# A nanobody interface with a Bacteroidota cyclic nucleotide-binding domain-containing protein

The starting design is a nanobody (VHH) that sits against a cyclic nucleotide-binding domain-containing protein from Bacteroidota, using all three complementarity-determining regions (CDRs) and part of its framework. All structures and effects on binding described here are computed predictions, presumably reasonable but never measured.

Target sequence: MHPLLTHITEQINITETEFAQSLEYFEQVHFKKKALVIRADELVDRQFFVLKGCLRSYLLDDQEREHTVQFAIENWWVSDFTAYFTGAKSILYVECLENCVLLSIHKSTLERLYKEVPTLEKFFRRKLENAFVSFQKRIISNLYKTAEERYQEFITNYPNIEQRVRNYQIASYLGITPESLSRIRKMSMNG

Starting nanobody sequence: QVQLQESGGGLVQPGGSLRLSCAASGFTISHSEMSWVRQAPGEGREWVSSIMPIDDRTYYADSVKGRFTIARDNVKNTLYLLMDSLKSDDTAVYYCAKMGSGQFNSAQWEYWGQGTQVTVSS

Computed backbone of the complex, before any changes:
């Protein structure tokens, strides 16, 4: 059974025939570690499903410092979705932290796929609803939770992440210094 | 509907061995990141081990590396934790977890079983 089929069937019913049709609209692509899947100032017309690997989304501020927005791992969808949905140029870099295997789909191709397999609109709608809830929770967490509380949420959501990404990237994601992260880890006895 | 059911816990002497099982239904176990997580009395949850989808890469917490082995049986749709050289510090409830898909900048969805008790007693 294809991993994308397993992922889709968690949310909707889809036949194997419908899935086979849907899969023909995707392109499997390979990126080496450190490759950029998305670059700032470029148009974004694709989204990606992660079959294998770990990715980081980040932006550069006016002083060219990196700000990590999100990590993505197996069974995640990744893009600069503001750019993808609005047609604006991306403000994000999306970088492979390992060798990655992704399924890529063009925006216009996905619109044709909805006509041929209408139940997939329900799937993507549910994905977007879940994403909205998660963004709201993260915004609220950033407003008044401590760095220690945010670290605990992070390792709950990404249990093995500390073995897949560098410390400074985690610290950047949490909005703290690497030194503060090290201090929080020493005090963390409850996973 | 995703369901996870752990079994195989029990009382064991230090240095002993156990094999934990997690029967999965509602999804194909080889297509998701699967994890073991444990919780000792009065403590928070501690990640133990993960197995990645597709190519079966494995990761272990430093506290169990070399002593525990995560594995899965795709025919039985079952996850295992083989625990050797058990110590009193390994006493905990062990949970099987399916790591959910993240969406954009979203938190990862997680499904958990009810847990199985492992007690290492001298």
């Amino acid at each position: 059974m294809h991993p994308l089929l397993t992922h889709i069937t968690e949310q909707i019913n889809i036949t194997e025939t419908e899935f086979a049709q849907s899969l023909e609209y995707f392109e499997q692509v390979h990126f080496k570690k450190k490759a950029l899947v998305i670059r700032a100032d470029e148009l974004v017309d694709r989204q990606f499903f992660v079959l294998k690997g770990c990715l980081r989304s980040y932006l550069l501020d006016d002083q060219e410092r990196e700000h990590t927005v999100q990590f993505a791992i197996e069974n995640w969808w990744v893009s600069d979705f503001t750019a993808y949905f609005t047609g604006a140029k991306s403000i994000l870099y999306v970088e492979c932290l390992e060798n990655c295997v992704l399924l890529s789909i063009h925006k216009s191709t996905l619109e044709r796929l909805y006509k041929e397999v209408p139940t997939l609109e329900k799937f993507f709608r549910r994905k977007l609803e879940n994403a909205f809830v998660s963004f709201q929770k993260r915004i609220i967490s950033n407003l008044y939770k401590t760095a220690e509380e945010r670290y605990q949420e992070f390792i709950t959501n990404y249990p093995n992440i500390e073995q897949r990404v560098r410390n400074y990237q985690i610290a950047s994601y949490l909005g703290i210094t690497p030194e503060s992260l090290s201090r929080i880890r020493k005090m963390s006895m409850n996973g | 509907q995703v369901q996870l059911q752990e079994s195989g816990g029990g009382l064991v002497q230090p240095g002993g061995s156990l094999r934990l099982s997690c029967a999965a239904s509602g999804f194909t176990i080889s297509h998701s990141e699967m994890s073991w997580v444990r919780q000792a009395p009065g403590e928070g949850r501690e990640w133990v081990s993960s197995i990645m989808p597709i190519d079966d890469r494995t990761y272990y917490a430093d506290s169990v590396k070399g002593r525990f082995t995560i594995a899965r049986d795709n025919v039985k749709n079952t996850l295992y934790l083989l625990m050797d050289s058990l110590k009193s510090d390994d006493t905990a409830v062990y949970y099987c977890a399916k790591m959910g898909s993240g969406q954009f900048n979203s938190a990862q969805w997680e499904y958990w079983g009810q847990g199985t008790q492992v007690t290492v007693s001298s």

Numbering is sequential along each chain and follows no antibody scheme. In CDR1, binder H31 lies against the target's N-terminus. In CDR2, binder R57 forms salt bridges with target E74 and E98, while binder Y59 rests on target N160, Q163 and R164. CDR3 spreads more widely, pairing its K98 with target E10 and setting its F104 against target F81, A131 and F135. Each variant below is made from, and compared with, the best design so far, called the template.

## CDR3 and the target's N-terminal region

The CDR3 swap N105G is predicted to boost binding, and the variant becomes the template. The asparagine lies against Q70 on a target strand and hydrogen-bonds to it through the binder backbone. Glycine keeps the bond without the packing, and binder Y59 loses contact with target Q163. These losses do not explain the gain, although a more flexible loop might.

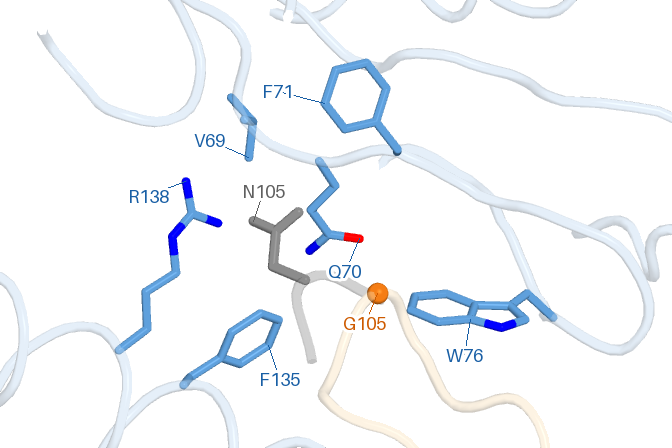
N105G beside target Q70, W76 and F135, with the old side chain in gray, the new residue in orange and target residues in blue. Here and below, any dashes link polar atoms that lie close in one sampled model; the text goes by what most predictions agree on, which may be fewer bonds.

With H31D in CDR1, the modelled interaction gets weaker, so histidine stays. It covers target M1, H2, P3 and T6 and hydrogen-bonds to M1, T6 and, through its own backbone, N75. Aspartate keeps only the packing against M1 and T6 and the bond to T6. A short, charged side chain seems a poor substitute for a ring that offers both surface and polar atoms.

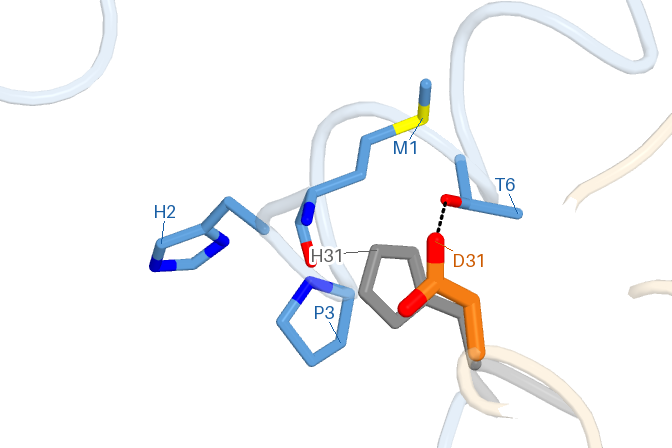
H31D beside target M1, H2, P3 and T6.

S50P/S101Y, in CDR2 and CDR3, is predicted to destabilize the complex severely and is dropped. In the template, binder S50 only grazes target P159 and N160, and binder S101 hydrogen-bonds to target E10. The variant cannot be placed reliably, so its contacts are unknown. Proline could distort the backbone or tyrosine could crowd the interface, and the pair does not separate these possibilities.

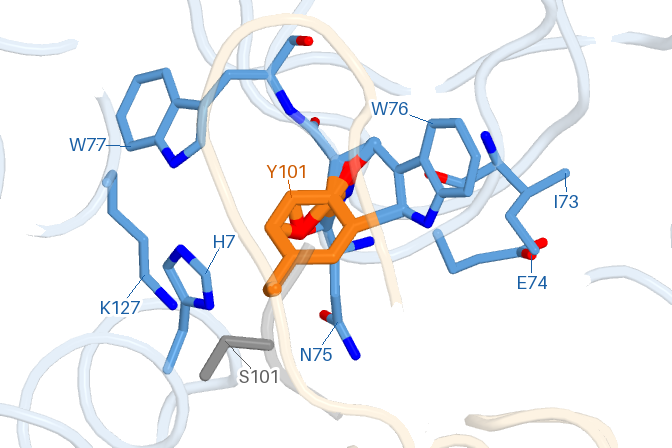
S101Y among target H7, N75, W76 and K127.

P53A/A107P underperforms badly in silico, leaving the template unchanged. Before the swaps, P53 in CDR2 leans on target E74, and A107 in CDR3 brushes target N157. Afterwards no dependable binding arrangement emerges. Because proline restricts the backbone, removing it from one loop and adding it to another could reshape either.

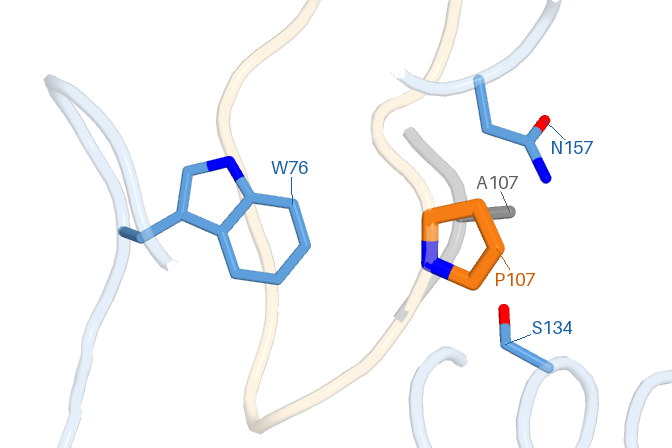
A107P near target W76, S134 and N157.

E33V/Q103V, in CDR1 and CDR3, leaves predicted binding about the same and is not adopted. Binder V33 gives up the glutamate's hydrogen bond to target N160. Binder V103 keeps the glutamine's contact with target K127 and adds the nonpolar F81 and A131, while binder F104 gains a backbone hydrogen bond with target W77. The gains may offset the loss, or neither may matter much.

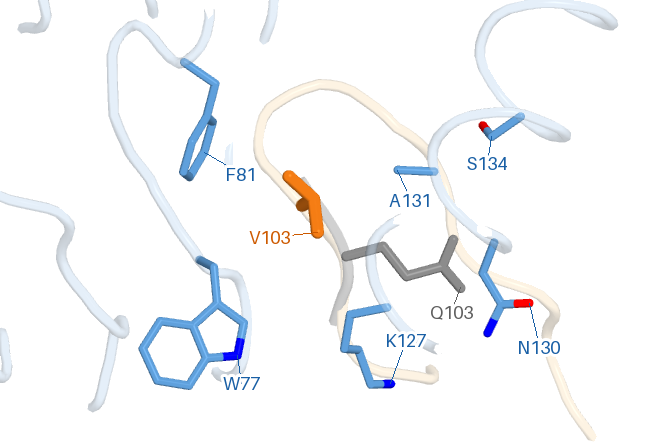
Q103V among target W77, F81, K127 and A131.

## CDR2 and the central stretch of CDR3

The CDR2 pair M52L/I54N is predicted to stabilize the complex and is carried forward. Leucine settles against target R164, which methionine scarcely reaches. Asparagine preserves the isoleucine's contact with target P3 and adds a hydrogen bond to the backbone of L51, suggesting that an amide suits this target strand. Among smaller shifts, binder Y59 regains target Q163 as binder W47 loses it. Neither swap can be credited alone.

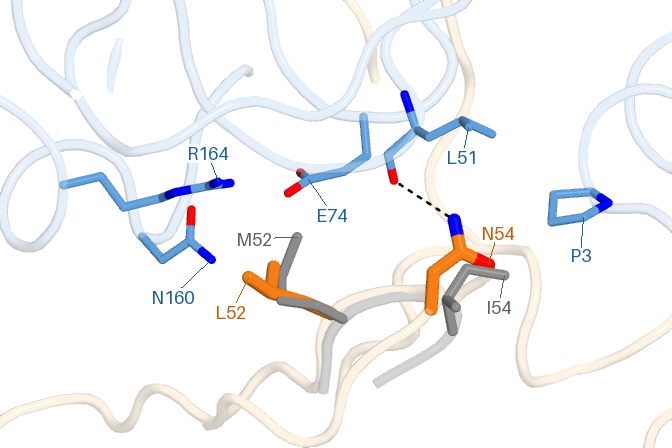
M52L/I54N with target P3, L51, E74 and R164.

N54V/Y59Q, also in CDR2, is predicted to diminish binding sharply and is discarded. No trustworthy pose is found. Valine has no polar side-chain atoms to offer the target L51 backbone, and glutamine lacks the broad ring that tyrosine lays on target N160, Q163 and R164. Either loss could be responsible.

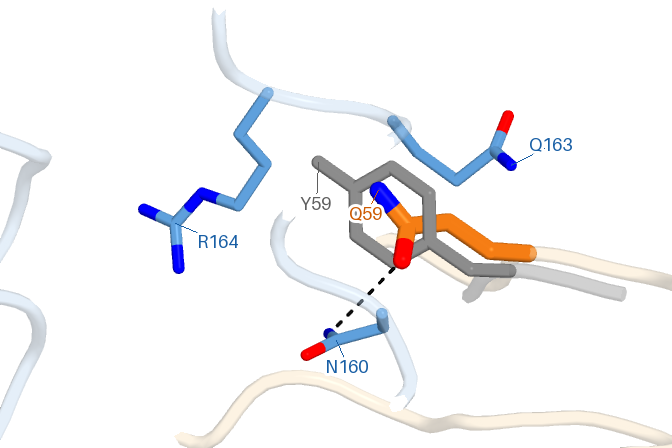
Y59Q beside target N160, Q163 and R164.

In CDR3, F104G/W109L outperforms the template in silico and replaces it. The phenylalanine, by now resting on target Q70 and F135, gives way to a glycine that only skims them. Leucine keeps the tryptophan's contact with target P159. Meanwhile, binder Q103 gains hydrogen bonds to the target W77 backbone and, through its own backbone, to S134. Shedding aromatic bulk may let the loop seat itself better, though the share of each swap is unknown.

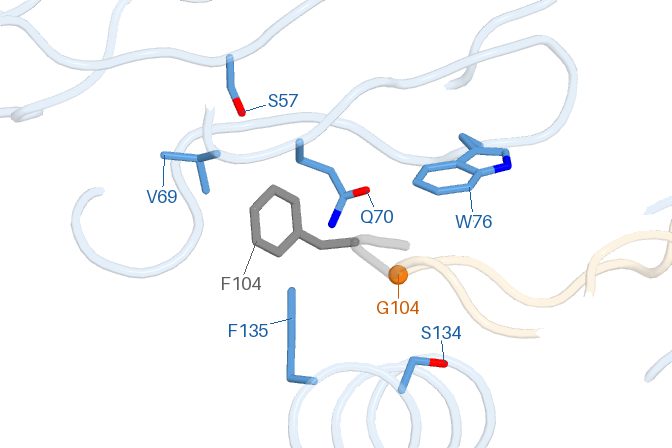
F104G among target Q70, W76, S134 and F135.

After Y59E in CDR2, the modelled interaction gets much weaker, and tyrosine is retained. Without the ring that covers target N160, Q163 and R164, the nanobody has no well-defined placement. Glutamate might in principle pair with R164, but it offers less surface and brings a negative charge near target E98. This single swap shows that the position matters in its own right.

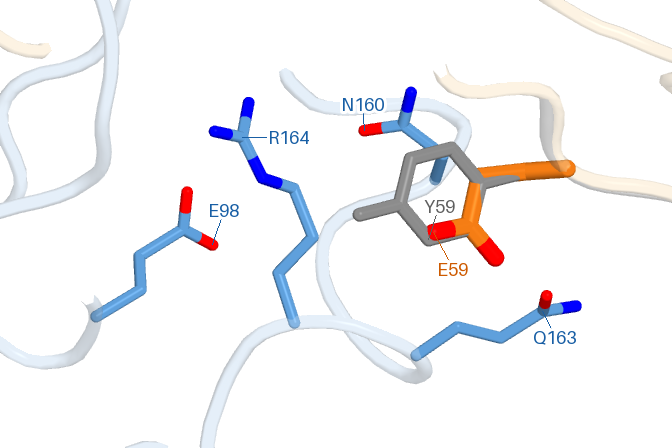
Y59E laid onto the earlier design's pose, near target E98, N160, Q163 and R164.

## CDR1 and the loop residues facing the target helices

H31S/Q108E, spanning CDR1 and CDR3, is predicted to destabilize the complex greatly and is set aside. Serine keeps the histidine's hydrogen bonds but no longer covers target M1 and P3, and binder N54 loses its hold on target L51 and K52. Binder E108 touches target N157 much as the glutamine does. Lost ring packing is a plausible cause, but the added charge cannot be excluded.

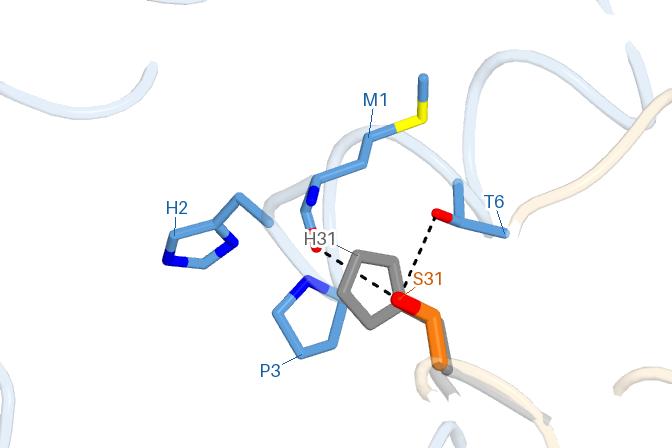
H31S beside target M1, H2, P3 and T6.

The CDR1 swap E33Q performs about as well as the template in silico and is not kept. Glutamine preserves the hydrogen bond to target N160 and removes a negative charge close to target E74, while binder A107 gains contact with target I73 and Y158. Since neutralizing the position brings no clear benefit, the apparent repulsion probably costs little.

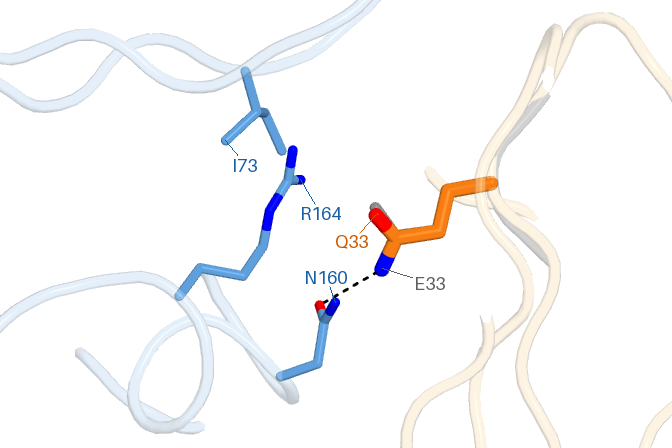
E33Q near target I73, N160 and R164.

P53R/S106D, in CDR2 and CDR3, is predicted to diminish binding steeply, so the template stands. There, binder P53 rests on target E74 and binder S106 hydrogen-bonds to target S134, whereas the variant's position is too uncertain to assign contacts. A nearby acid evidently does not guarantee that arginine will help. Both variants lacking P53 fare poorly, hinting at a role in loop shape, but each carries a second swap.

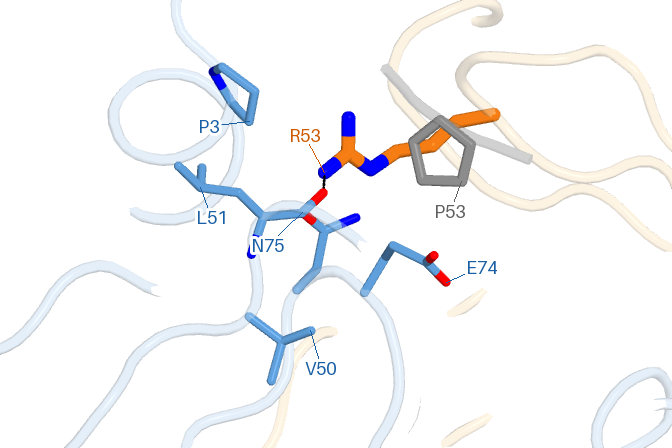
P53R among target P3, L51, E74 and N75.

S101Y on its own underperforms in silico and is rejected. This CDR3 serine hydrogen-bonds to E10 and Q11 on the target's first helix. Tyrosine keeps the E10 bond, lies against target H7, E10 and N75, and adds a backbone bond to K127. However, the Q11 bond disappears, as does the bond from binder Q103 to target W77. The larger residue seems to gain contact at the expense of the loop's fit.

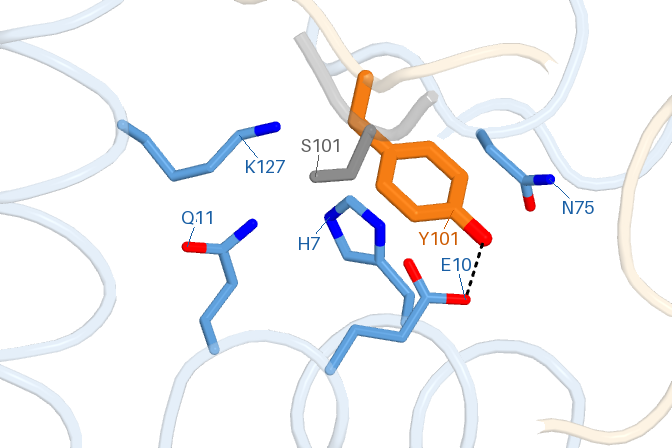
S101Y with target H7, E10, Q11, N75 and K127.

With G105Q in CDR3, the modelled interaction gets stronger, and this variant becomes the template. Glycine at this stage offers only a backbone hydrogen bond to target N157. Glutamine bonds to N157, adds a backbone bond to S134, and lies along the target helix at S134, K137 and R138. Its length and polar tip appear to suit this surface. The original asparagine faces target Q70 in a different loop context, which may explain why glycine is preferred to one amide but not the other.

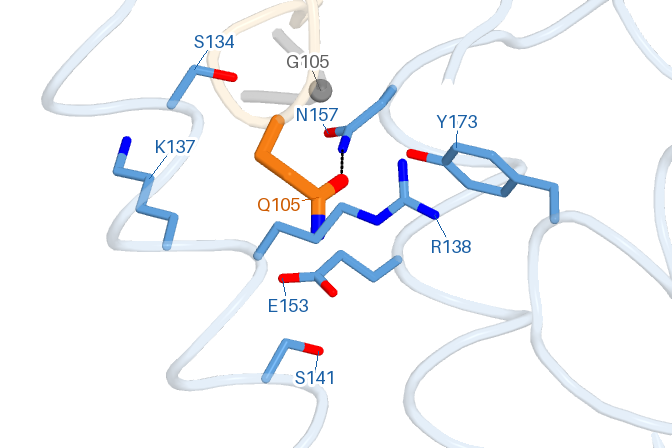
G105Q among target S134, K137, R138 and N157.

## The salt bridges and their surroundings

The CDR2 swaps N54S/R57L are predicted to destabilize the complex markedly and are not carried forward. In the template, binder N54 touches target P3 and hydrogen-bonds to L51 and K52, while binder R57 pairs with target E74 and E98. The variant yields no credible pose. Leucine cannot form those salt bridges and serine may be too short to replace asparagine, so both could contribute.

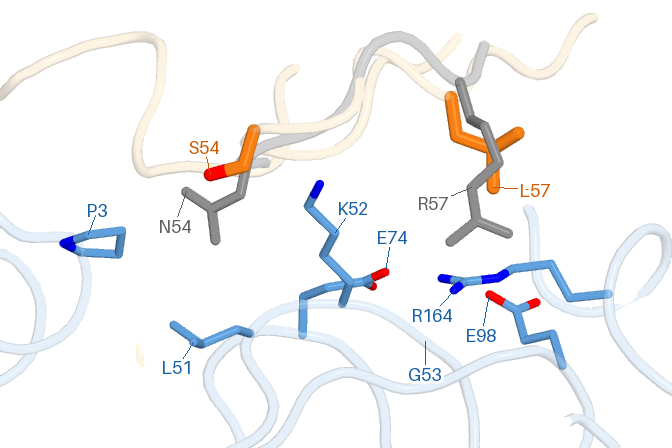
N54S/R57L laid onto the earlier design's pose, near target L51, K52, E74 and E98.

K98D, at the base of CDR3, is predicted to diminish binding drastically, and lysine stays. Its salt bridge with target E10 is impossible for aspartate, and the nanobody can no longer be positioned with confidence. The simplest reading is that attraction turns into repulsion, although the loop itself could also be disturbed.

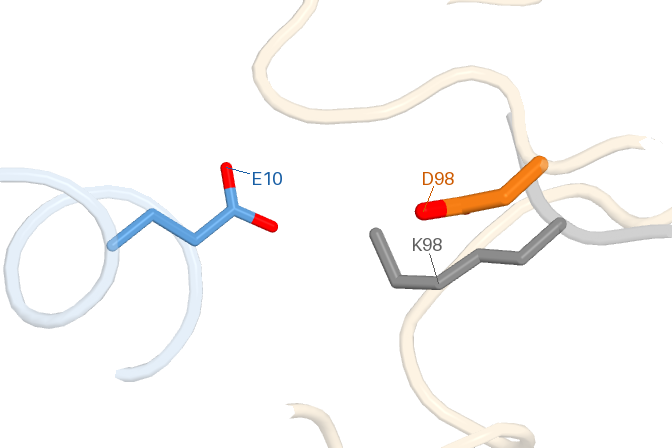
K98D opposite target E10.

S32N/Y59W, in CDR1 and CDR2, underperforms by a wide margin in silico and is dropped. Binder residue 32 remains at the fringe of target E10 and N75, and tryptophan covers the same target residues as tyrosine. Yet the nanobody shifts, gaining some packing elsewhere while losing hydrogen bonds from binder N54, Y60 and S101 to target K52, Q163 and Q11, respectively. The larger ring may force this movement, but the asparagine could share the blame.

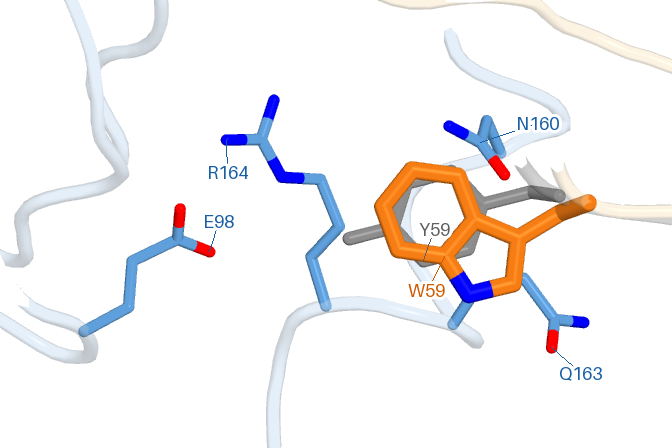
Y59W beside target E98, N160, Q163 and R164.

With H31S/D55S, again in CDR1 and CDR2, the modelled interaction gets far weaker, and the template is kept. Binder S31 retains packing against target T6 and the backbone bond to N75, but loses M1, P3 and the T6 hydrogen bond. Binder S55 removes a like charge near target E74 without making a lasting contact. Binder L52 also leaves target R164, and binder N54 loses its bonds to target L51 and K52. Both loops appear to loosen, though neither swap is isolated.

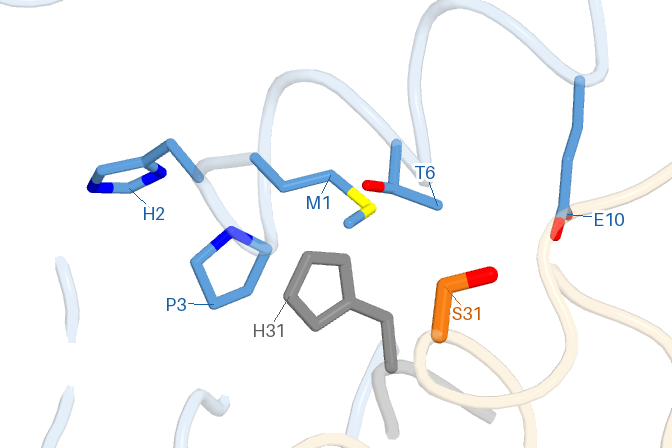
H31S near target M1, P3, T6 and E10.

## The interface as a whole

The best design of the series carries M52L/I54N/F104G/N105Q/W109L relative to the start. It is predicted to bind far better than the starting nanobody, and its interface is modelled with confidence.

Final nanobody sequence: QVQLQESGGGLVQPGGSLRLSCAASGFTISHSEMSWVRQAPGEGREWVSSILPNDDRTYYADSVKGRFTIARDNVKNTLYLLMDSLKSDDTAVYYCAKMGSGQGQSAQLEYWGQGTQVTVSS

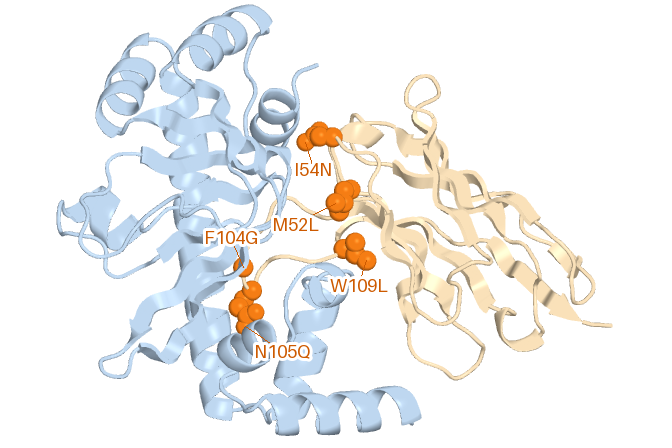
The final complex, with the target in pale blue, the binder in pale orange and the side chains that differ from the start as orange spheres.

The predictions favor a binder with histidine at 31 to cover the target's N-terminus, tyrosine at 59 to lie on target N160, Q163 and R164, and a positive side chain at 98 to meet target E10. They also favor a small hydrogen-bonding residue at binder position 101 and a long polar one at 105, reaching target S134 and N157. Single swaps support each of these preferences.

Paired swaps give more tentative support to binder leucine at 52, proline at 53, asparagine at 54 against the target L51 backbone, and arginine at 57 facing target E74 and E98. They likewise favor reduced bulk at binder positions 104 and 109 taken together, while position 33 appears tolerant.

The predictions disfavor acidic residues at binder positions 31, 59 and 98 and a large ring at 101. Less certainly, they argue against serine at 31, glutamine or tryptophan at 59, and new prolines at 50 or 107. Overall, they favor side chains that fit this largely polar surface while preserving the hydrogen bonds of their neighbors.